# Designing a nanobody against a DUF2794 domain-containing protein

The target, a DUF2794 domain-containing protein from Alphaproteobacteria: MSVKLKSEFSSFQRLELHMIQSVYGRGVAAGIWKDYAIDIGQAVAVFSIYRNASEVPVYQVIKDPKLRNKQGQYRVVTQTGQILKRGDDLKQVLKSLDKFQTHLSVV

The starting nanobody (VHH): QVQLVESGGGLVQAGGSLRLSCAASGFTFSANAMAWYRQAPGKEREWVAAIMLGGNAAKYADSVKGRFTISRDNAKNTVYLQMNSLKPEDTAVYYCYVNYDSEYWGQGTQVTVSA

A model of the two together, with the target as the first chain:
């Protein structure tokens, strides 16, 4: 007997998306990244941020409800597979992305 | 309990190929990015390649780009590293990596590339 993964569903709530897209939008304005994609419905919800749509994501914001009240249901993952920040407070997790938006520009 | 078991290492001549495997268990494999690191004698452990979620989003260190390919098989809970055109500089212990509820490393598999 196997457990059906179709009964597990993960999506971003409207308020979660608003917070993520606000951080994303500031990075667009700062010229740090240009595109995003959202993948929903399996074990996790994933918001992928791209410097360019033809490249691999530079960051992924991941919601994993299984880790709520443990290591945290939200995390930001880099291209090396490392986690910048995780927790149950999405605002705090997203601060890891805000750091890059205040970076001094290179001429 | 999380387990990462690497295999496929060995001795190979320069220009040769090896395919490393990392069998993973004890966590939701498909919900986590996976990576390969390596450590040569007397050097710090360095990142080699990673594969992110949402399709085949793979990234490589500049030193291996074009020669190594990371892939994953979610049905077998296995991540692979295909290593082509191997150089003596690729000699190292190769480690599988995941950060699920904490950081986990495999025991490593030795890759030795002779001139």
């Amino acid at each position: 007997m196997s457990v059906k993964l179709k009964s597990e569903f993960s999506s971003f709530q409207r308020l979660e998306l608003h917070m993520i897209q606000s951080v994303y939008g500031r990075g667009v304005a700062a010229g740090i990244w240009k595109d995003y994609a959202i993948d929903i419905g399996q074990a996790v919800a994933v918001f992928s941020i791209y410097r360019n749509a033809s490249e691999v994501p530079v960051y992924q914001v991941i919601k994993d409800p299984k880790l709520r009240n443990k290591q945290g249901q939200y995390r930001v993952v880099t291209q090396t597979g490392q986690i910048l920040k995780r927790g149950d407070d999405l605002k705090q997790v997203l601060k890891s992305l805000d750091k890059f938006q205040t970076h001094l520009s290179v001429v | 309990q999380v387990q990462l078991v690497e295999s496929g290492g060995g001795l190979v001549q320069a220009g040769g190929s090896l395919r490393l495997s990392c069998a993973a268990s004890g966590f939701t494999f498909s919900a986590n990015a996976m990576a390969w690191y390596r450590q040569a004698p007397g050097k710090e452990r360095e990142w080699v390649a990673a594969i992110m979620l949402g399709g085949n989003a793979a990234k490589y260190a500049d030193s291996v780009k074009g020669r190594f390919t990371i892939s994953r098989d979610n049905a077998k809970n296995t991540v692979y590293l295909q290593m082509n055109s191997l150089k003596p500089e690729d000699t190292a212990v190769y480690y599988c990596y995941v950060n699920y509820d904490s950081e986990y490393w495999g025991q490593g598999t030795q890759v030795t590339v002779s001139a």

The site lay mostly on the target's strands and loops. The binder's CDR1 reached target V44, K66 and R75. CDR2 covered target P57, Q60, I62 and the stretch from V77 to T80, while CDR3 met target L67, Q71, Q82, I83 and R86. Framework W47 and Y37 of the binder hydrogen-bonded to the target's T80 backbone and Q82, respectively.

Residues are numbered sequentially along each chain, not by an antibody scheme, and every mutation is in the binder. All structures and binding effects here are computed, not measured, and may be mistaken.

## CDR3 and contributions from the other loops

Round 1 combined N32A in CDR1, A57R in CDR2 and N99D in CDR3, and the modelled interaction got stronger. Binder position 32 lost a faint contact with target R75, while the longer side chain at 57 settled against target P57. Binder D99 turned a hydrogen bond with target R86 into a salt bridge, and binder Y100 gained contacts with target D64 and R75. All three mutations were carried forward, though none could be credited individually.

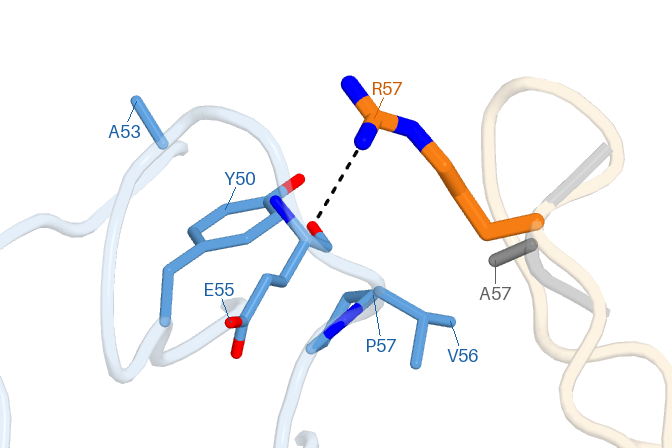
A57R near target Y50, V56 and P57, with the old side chain gray, the new one orange and target residues blue. Here and below, any dashes link polar atoms that lie close in one sampled model; the text follows the consensus of the predictions, so the two can differ.

In round 2, Y97G in CDR3 gave a far poorer predicted binder and was dropped. The tyrosine had rested against target Q82, and without it no reliable complex emerged. That contact seems too modest to explain so much, so the ring may also have supported the binder's own structure.

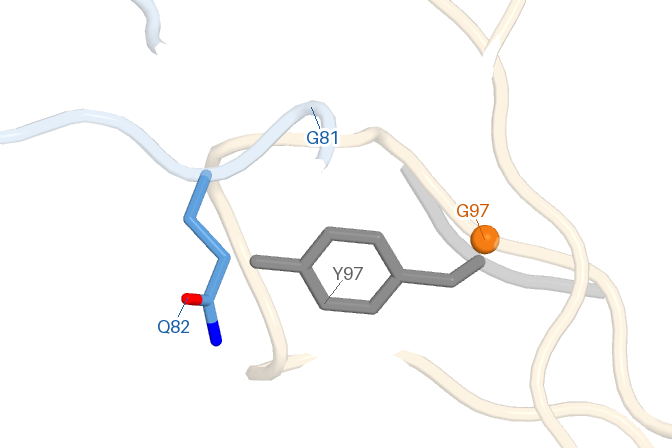
Y97G, overlaid on the earlier design's pose, beside target G81 and Q82.

Round 3 reversed one CDR3 change with D99N. The modelled interaction got stronger, and the mutation was kept. Asparagine still lay against target I83 but traded the salt bridge with target R86 for a hydrogen bond, and binder Y100 packed against target D64. A neutral amide may be easier to bury beside an isoleucine than a charge is. The earlier gain therefore probably came from N32A, A57R or both.

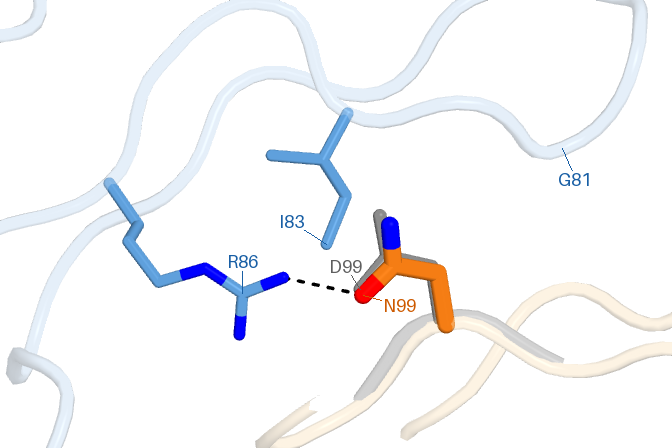
D99N beside target G81, I83 and R86.

## The CDR2 and CDR3 sides of the site

R57I, in CDR2, made a poorer predicted binder in round 4, so arginine stayed. In the best design so far, binder R57 formed a salt bridge with target D39 and hydrogen bonds with target S48 and Y50. Isoleucine preserved the packing against target V56 and P57 but could make none of those polar links, suggesting that hydrophobic contact alone was less useful here.

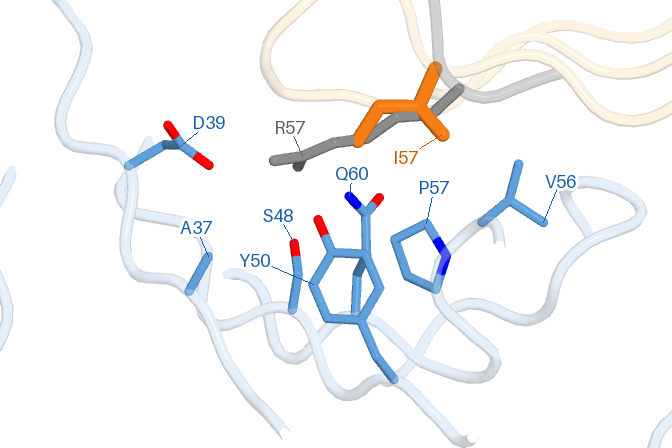
R57I among target D39, S48, Y50, V56 and P57.

Round 5 tried S30R in CDR1, L53G in CDR2 and Y100R in CDR3. The modelled interaction got much weaker, with no dependable pose, and the set was discarded. Binder S30 had only grazed target A43 and V44, but L53 had packed against target V46 and I62, and Y100 against target D64, L67 and R75. Glycine removed a hydrophobic side chain, and R100 would bring positive charge near target R75 and R86. The separate effects could not be untangled.

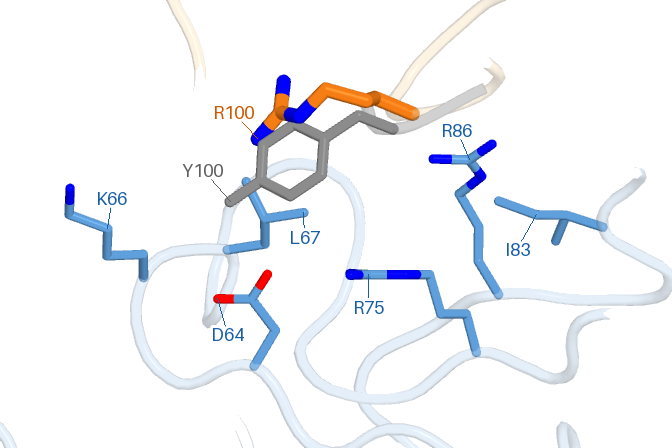
Y100R, overlaid on the earlier design's pose, near target D64, L67, R75 and R86.

With N99F in CDR3, round 6 produced a far poorer predicted binder, which was set aside. Asparagine had touched target I83 while hydrogen-bonding to target R86. A phenyl ring cannot make that bond and may have been too large for the space, and the model found no convincing complex.

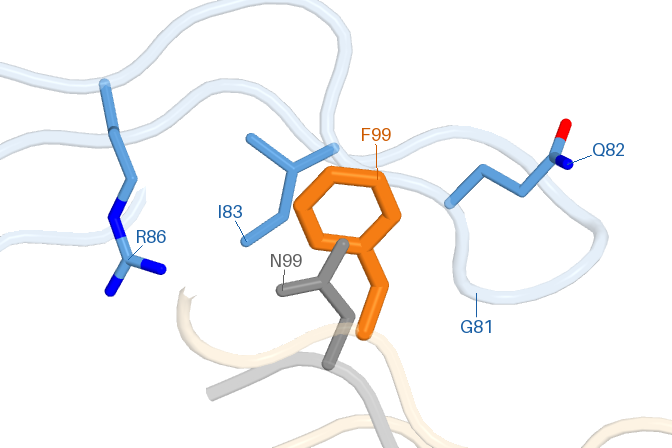
N99F beside target Q82, I83 and R86.

Round 7 introduced A58L in CDR2, and the modelled interaction got weaker, so alanine remained. Both side chains merely brushed target V56. Elsewhere, binder Y97 gained a contact with target G81, but binder A31, M52 and Y100 lost packing against target V44, T78 and D64, respectively. The extra bulk may have shifted the binder without adding useful contact.

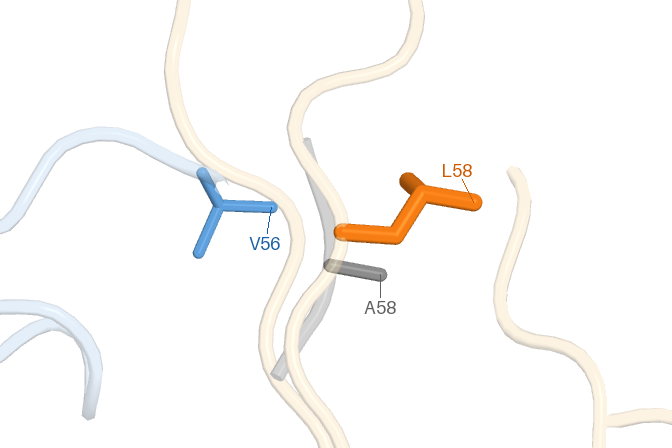
A58L near target V56.

## The patches around target L67 and I62

Round 8 made Y100S in CDR3, a far poorer predicted binder that was not kept. The tyrosine had hydrogen-bonded to target D64 and laid its ring against target L67 and R75, while its backbone bonded to target R86. Serine retains a hydroxyl but lacks the reach and the broad surface, which probably explains why no trustworthy pose was found.

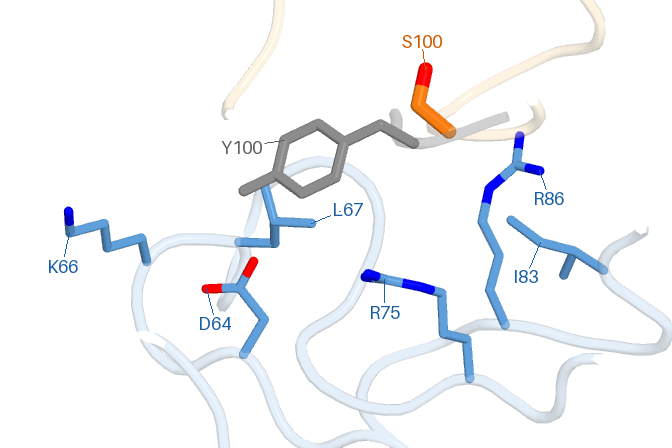
Y100S among target D64, L67, R75 and R86.

L53M in CDR2 followed in round 9. The modelled interaction got much weaker, and leucine was retained. Methionine kept the backbone hydrogen bond to target Q60 and the packing against target I62, but lost target V46, while binder M52 lost target T78. Branched leucine may fit better than a flexible, unbranched chain, although these small changes do not fully account for so large a drop.

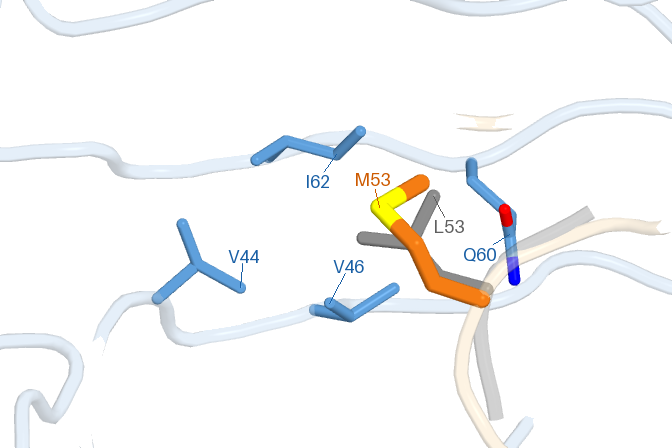
L53M near target V44, V46, Q60 and I62.

Round 10 tested Y100W in CDR3, and the result was a far poorer predicted binder, also discarded. No credible complex remained to replace tyrosine's contacts with target D64, L67 and R75. Tryptophan is aromatic but wider, and has no hydroxyl to offer target D64. Taken with the serine result, this suggested that the position needed both tyrosine's shape and its polar tip.

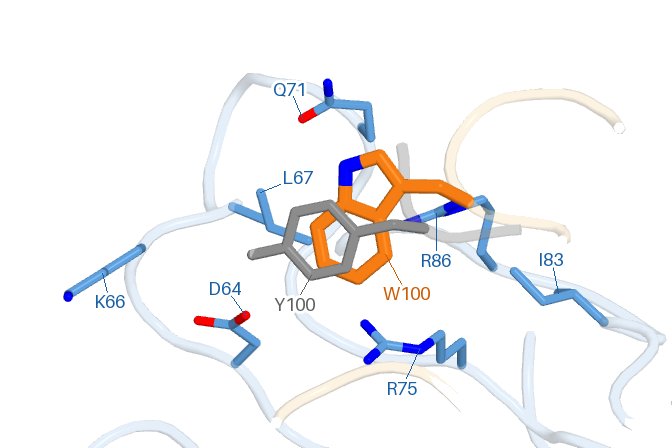
Y100W among target D64, L67, Q71, R75 and R86.

In round 11, A32P in CDR1, L53D in CDR2 and Y97H in CDR3 together made the modelled interaction much weaker, and none was kept. Binder A32 had been in only slight contact with target R75, as had Y97 with target G81 and Q82. Aspartate at 53 would put a charge beside hydrophobic target V46 and I62, and proline could distort CDR1. With no reliable pose and several changes at once, the cause remained uncertain.

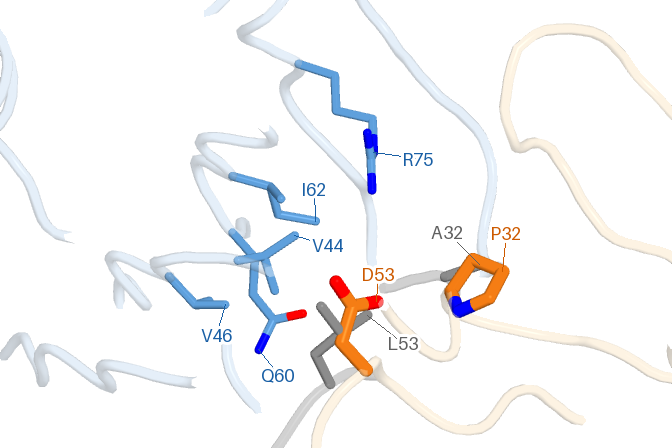
L53D and A32P, overlaid on the earlier design's pose, near target V46, Q60, I62 and R75.

## The edge and center of CDR2

Round 12 brought A58G in CDR2, which gave a better predicted binder and was carried forward. Position 58 still hardly reached target V56, but its neighbor, binder R57, left target D39, S48 and Y50 to hydrogen-bond with the backbone of target S54 and pack against target E55. Binder W47 regained its bond to the target T80 backbone. Glycine's small size and flexibility may have let the loop settle differently, consistent with the cost of leucine here.

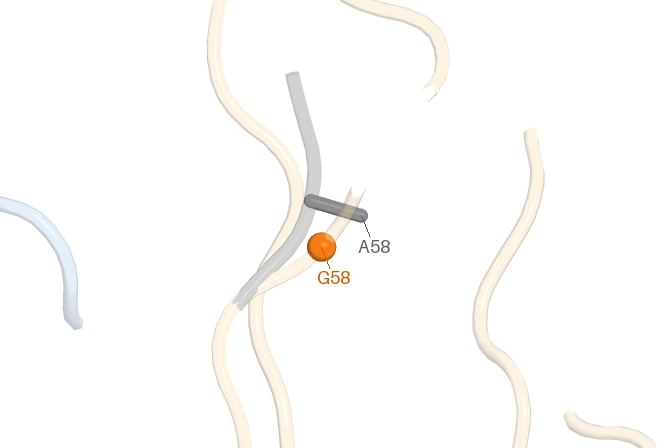
A58G, with no target residue close enough to be drawn.

Round 13 joined M52F in CDR2 with Y100D and D101F in CDR3. The modelled interaction got much weaker, and all were dropped. Binder M52 had nestled among target P57, Y59, Q60, V77, T78 and Q79, where a rigid ring might not fit. Aspartate at 100 would remove the tyrosine ring and face acidic target D64, while binder D101 had touched target L67 and Q71. No dependable complex was found, and losing Y100 might have sufficed to cause that.

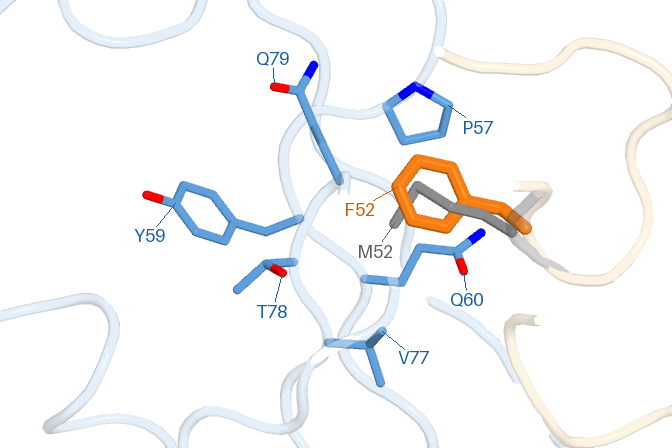
M52F among target P57, Y59, Q60, V77, T78 and Q79.

## Contacts near target K66, R86 and T80

T28S in CDR1 left the modelled interaction about unchanged in round 14 and was not adopted. Threonine had hydrogen-bonded to target K66, whereas serine made no lasting contact, and binder R57 also lost its packing against target E55. A bond to a flexible lysine, competing with water, may have been worth little.

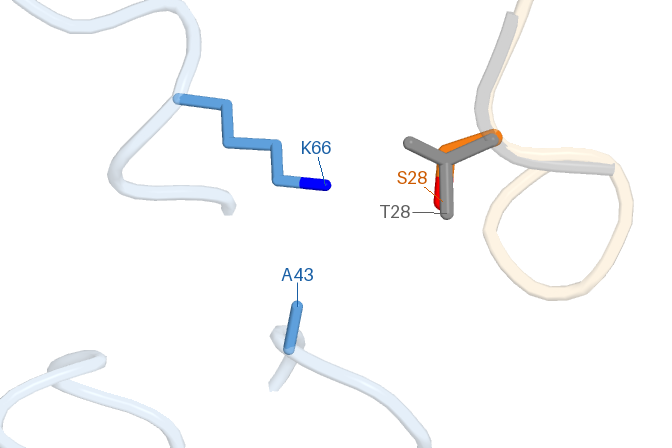
T28S near target A43 and K66.

Round 15 placed N99Y in CDR3, yielding a far poorer predicted binder, so asparagine stayed. No convincing pose remained in place of its contacts with target I83 and R86. Tyrosine can hydrogen-bond yet fared as phenylalanine had, which pointed to bulk as the likely problem.

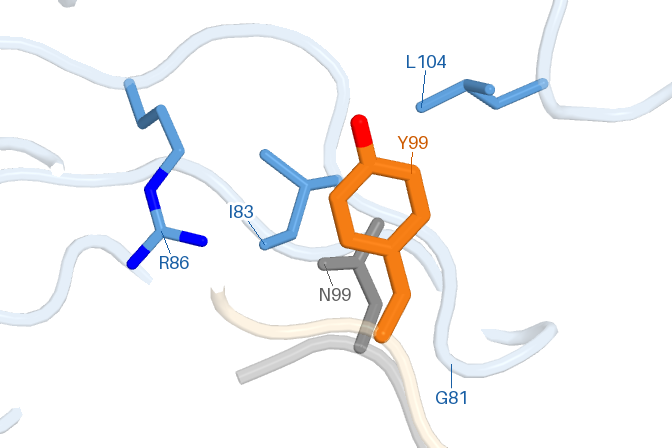
N99Y near target G81, I83, R86 and L104.

In round 16, A50V in CDR2 made neither a better nor a poorer predicted binder, and alanine was retained. Valine kept the packing against target T80 and added target Q79. Binder Y37 replaced W47 in bonding to the target T80 backbone, and binder Y97 gained target G81 while M52 lost target Y59. These gains and losses appeared to cancel.

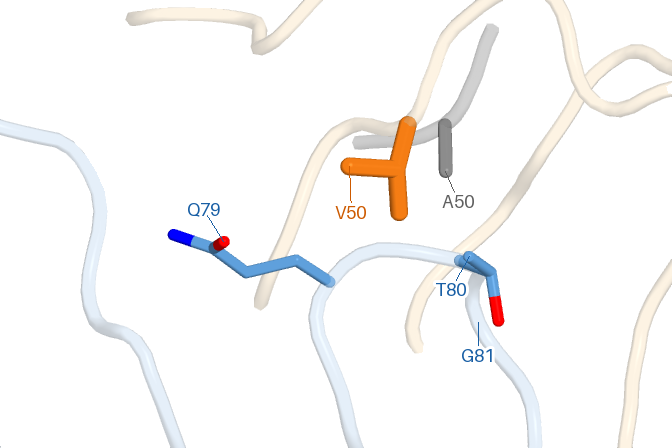
A50V beside target Q79, T80 and G81.

## The whole interface

The best design overall came from round 12 and carried N32A, A57R and A58G. It was a far better predicted binder than the starting nanobody, with a confidently modelled interface.

Its sequence: QVQLVESGGGLVQAGGSLRLSCAASGFTFSAAAMAWYRQAPGKEREWVAAIMLGGNRGKYADSVKGRFTISRDNAKNTVYLQMNSLKPEDTAVYYCYVNYDSEYWGQGTQVTVSA

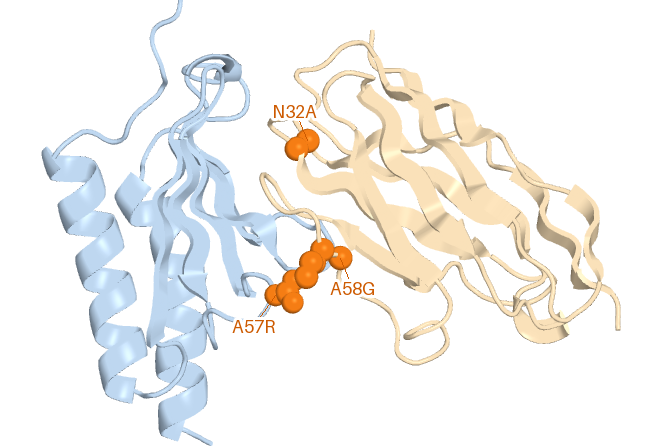
The final complex, with the target pale blue, the binder pale orange and side chains that differ from the start as orange spheres.

The predictions favor a CDR3 with tyrosine at binder position 100, reaching target D64, L67 and R75, and a compact, neutral asparagine at 99 beside target I83 and R86. They also favor keeping binder Y97, despite its sparse target contact.

In CDR2, they favor leucine at 53 against target I62, arginine at 57 with polar partners available, and glycine at 58. Binder M52 made broad contact around target P57 and V77, though it was never changed alone. Binder positions 28 and 50 tolerated conservative changes. The substitutions the predictions advise against are aromatic rings or a negative charge at 99, bulk at 58, a purely hydrophobic residue at 57, and even seemingly similar replacements for L53 or Y100.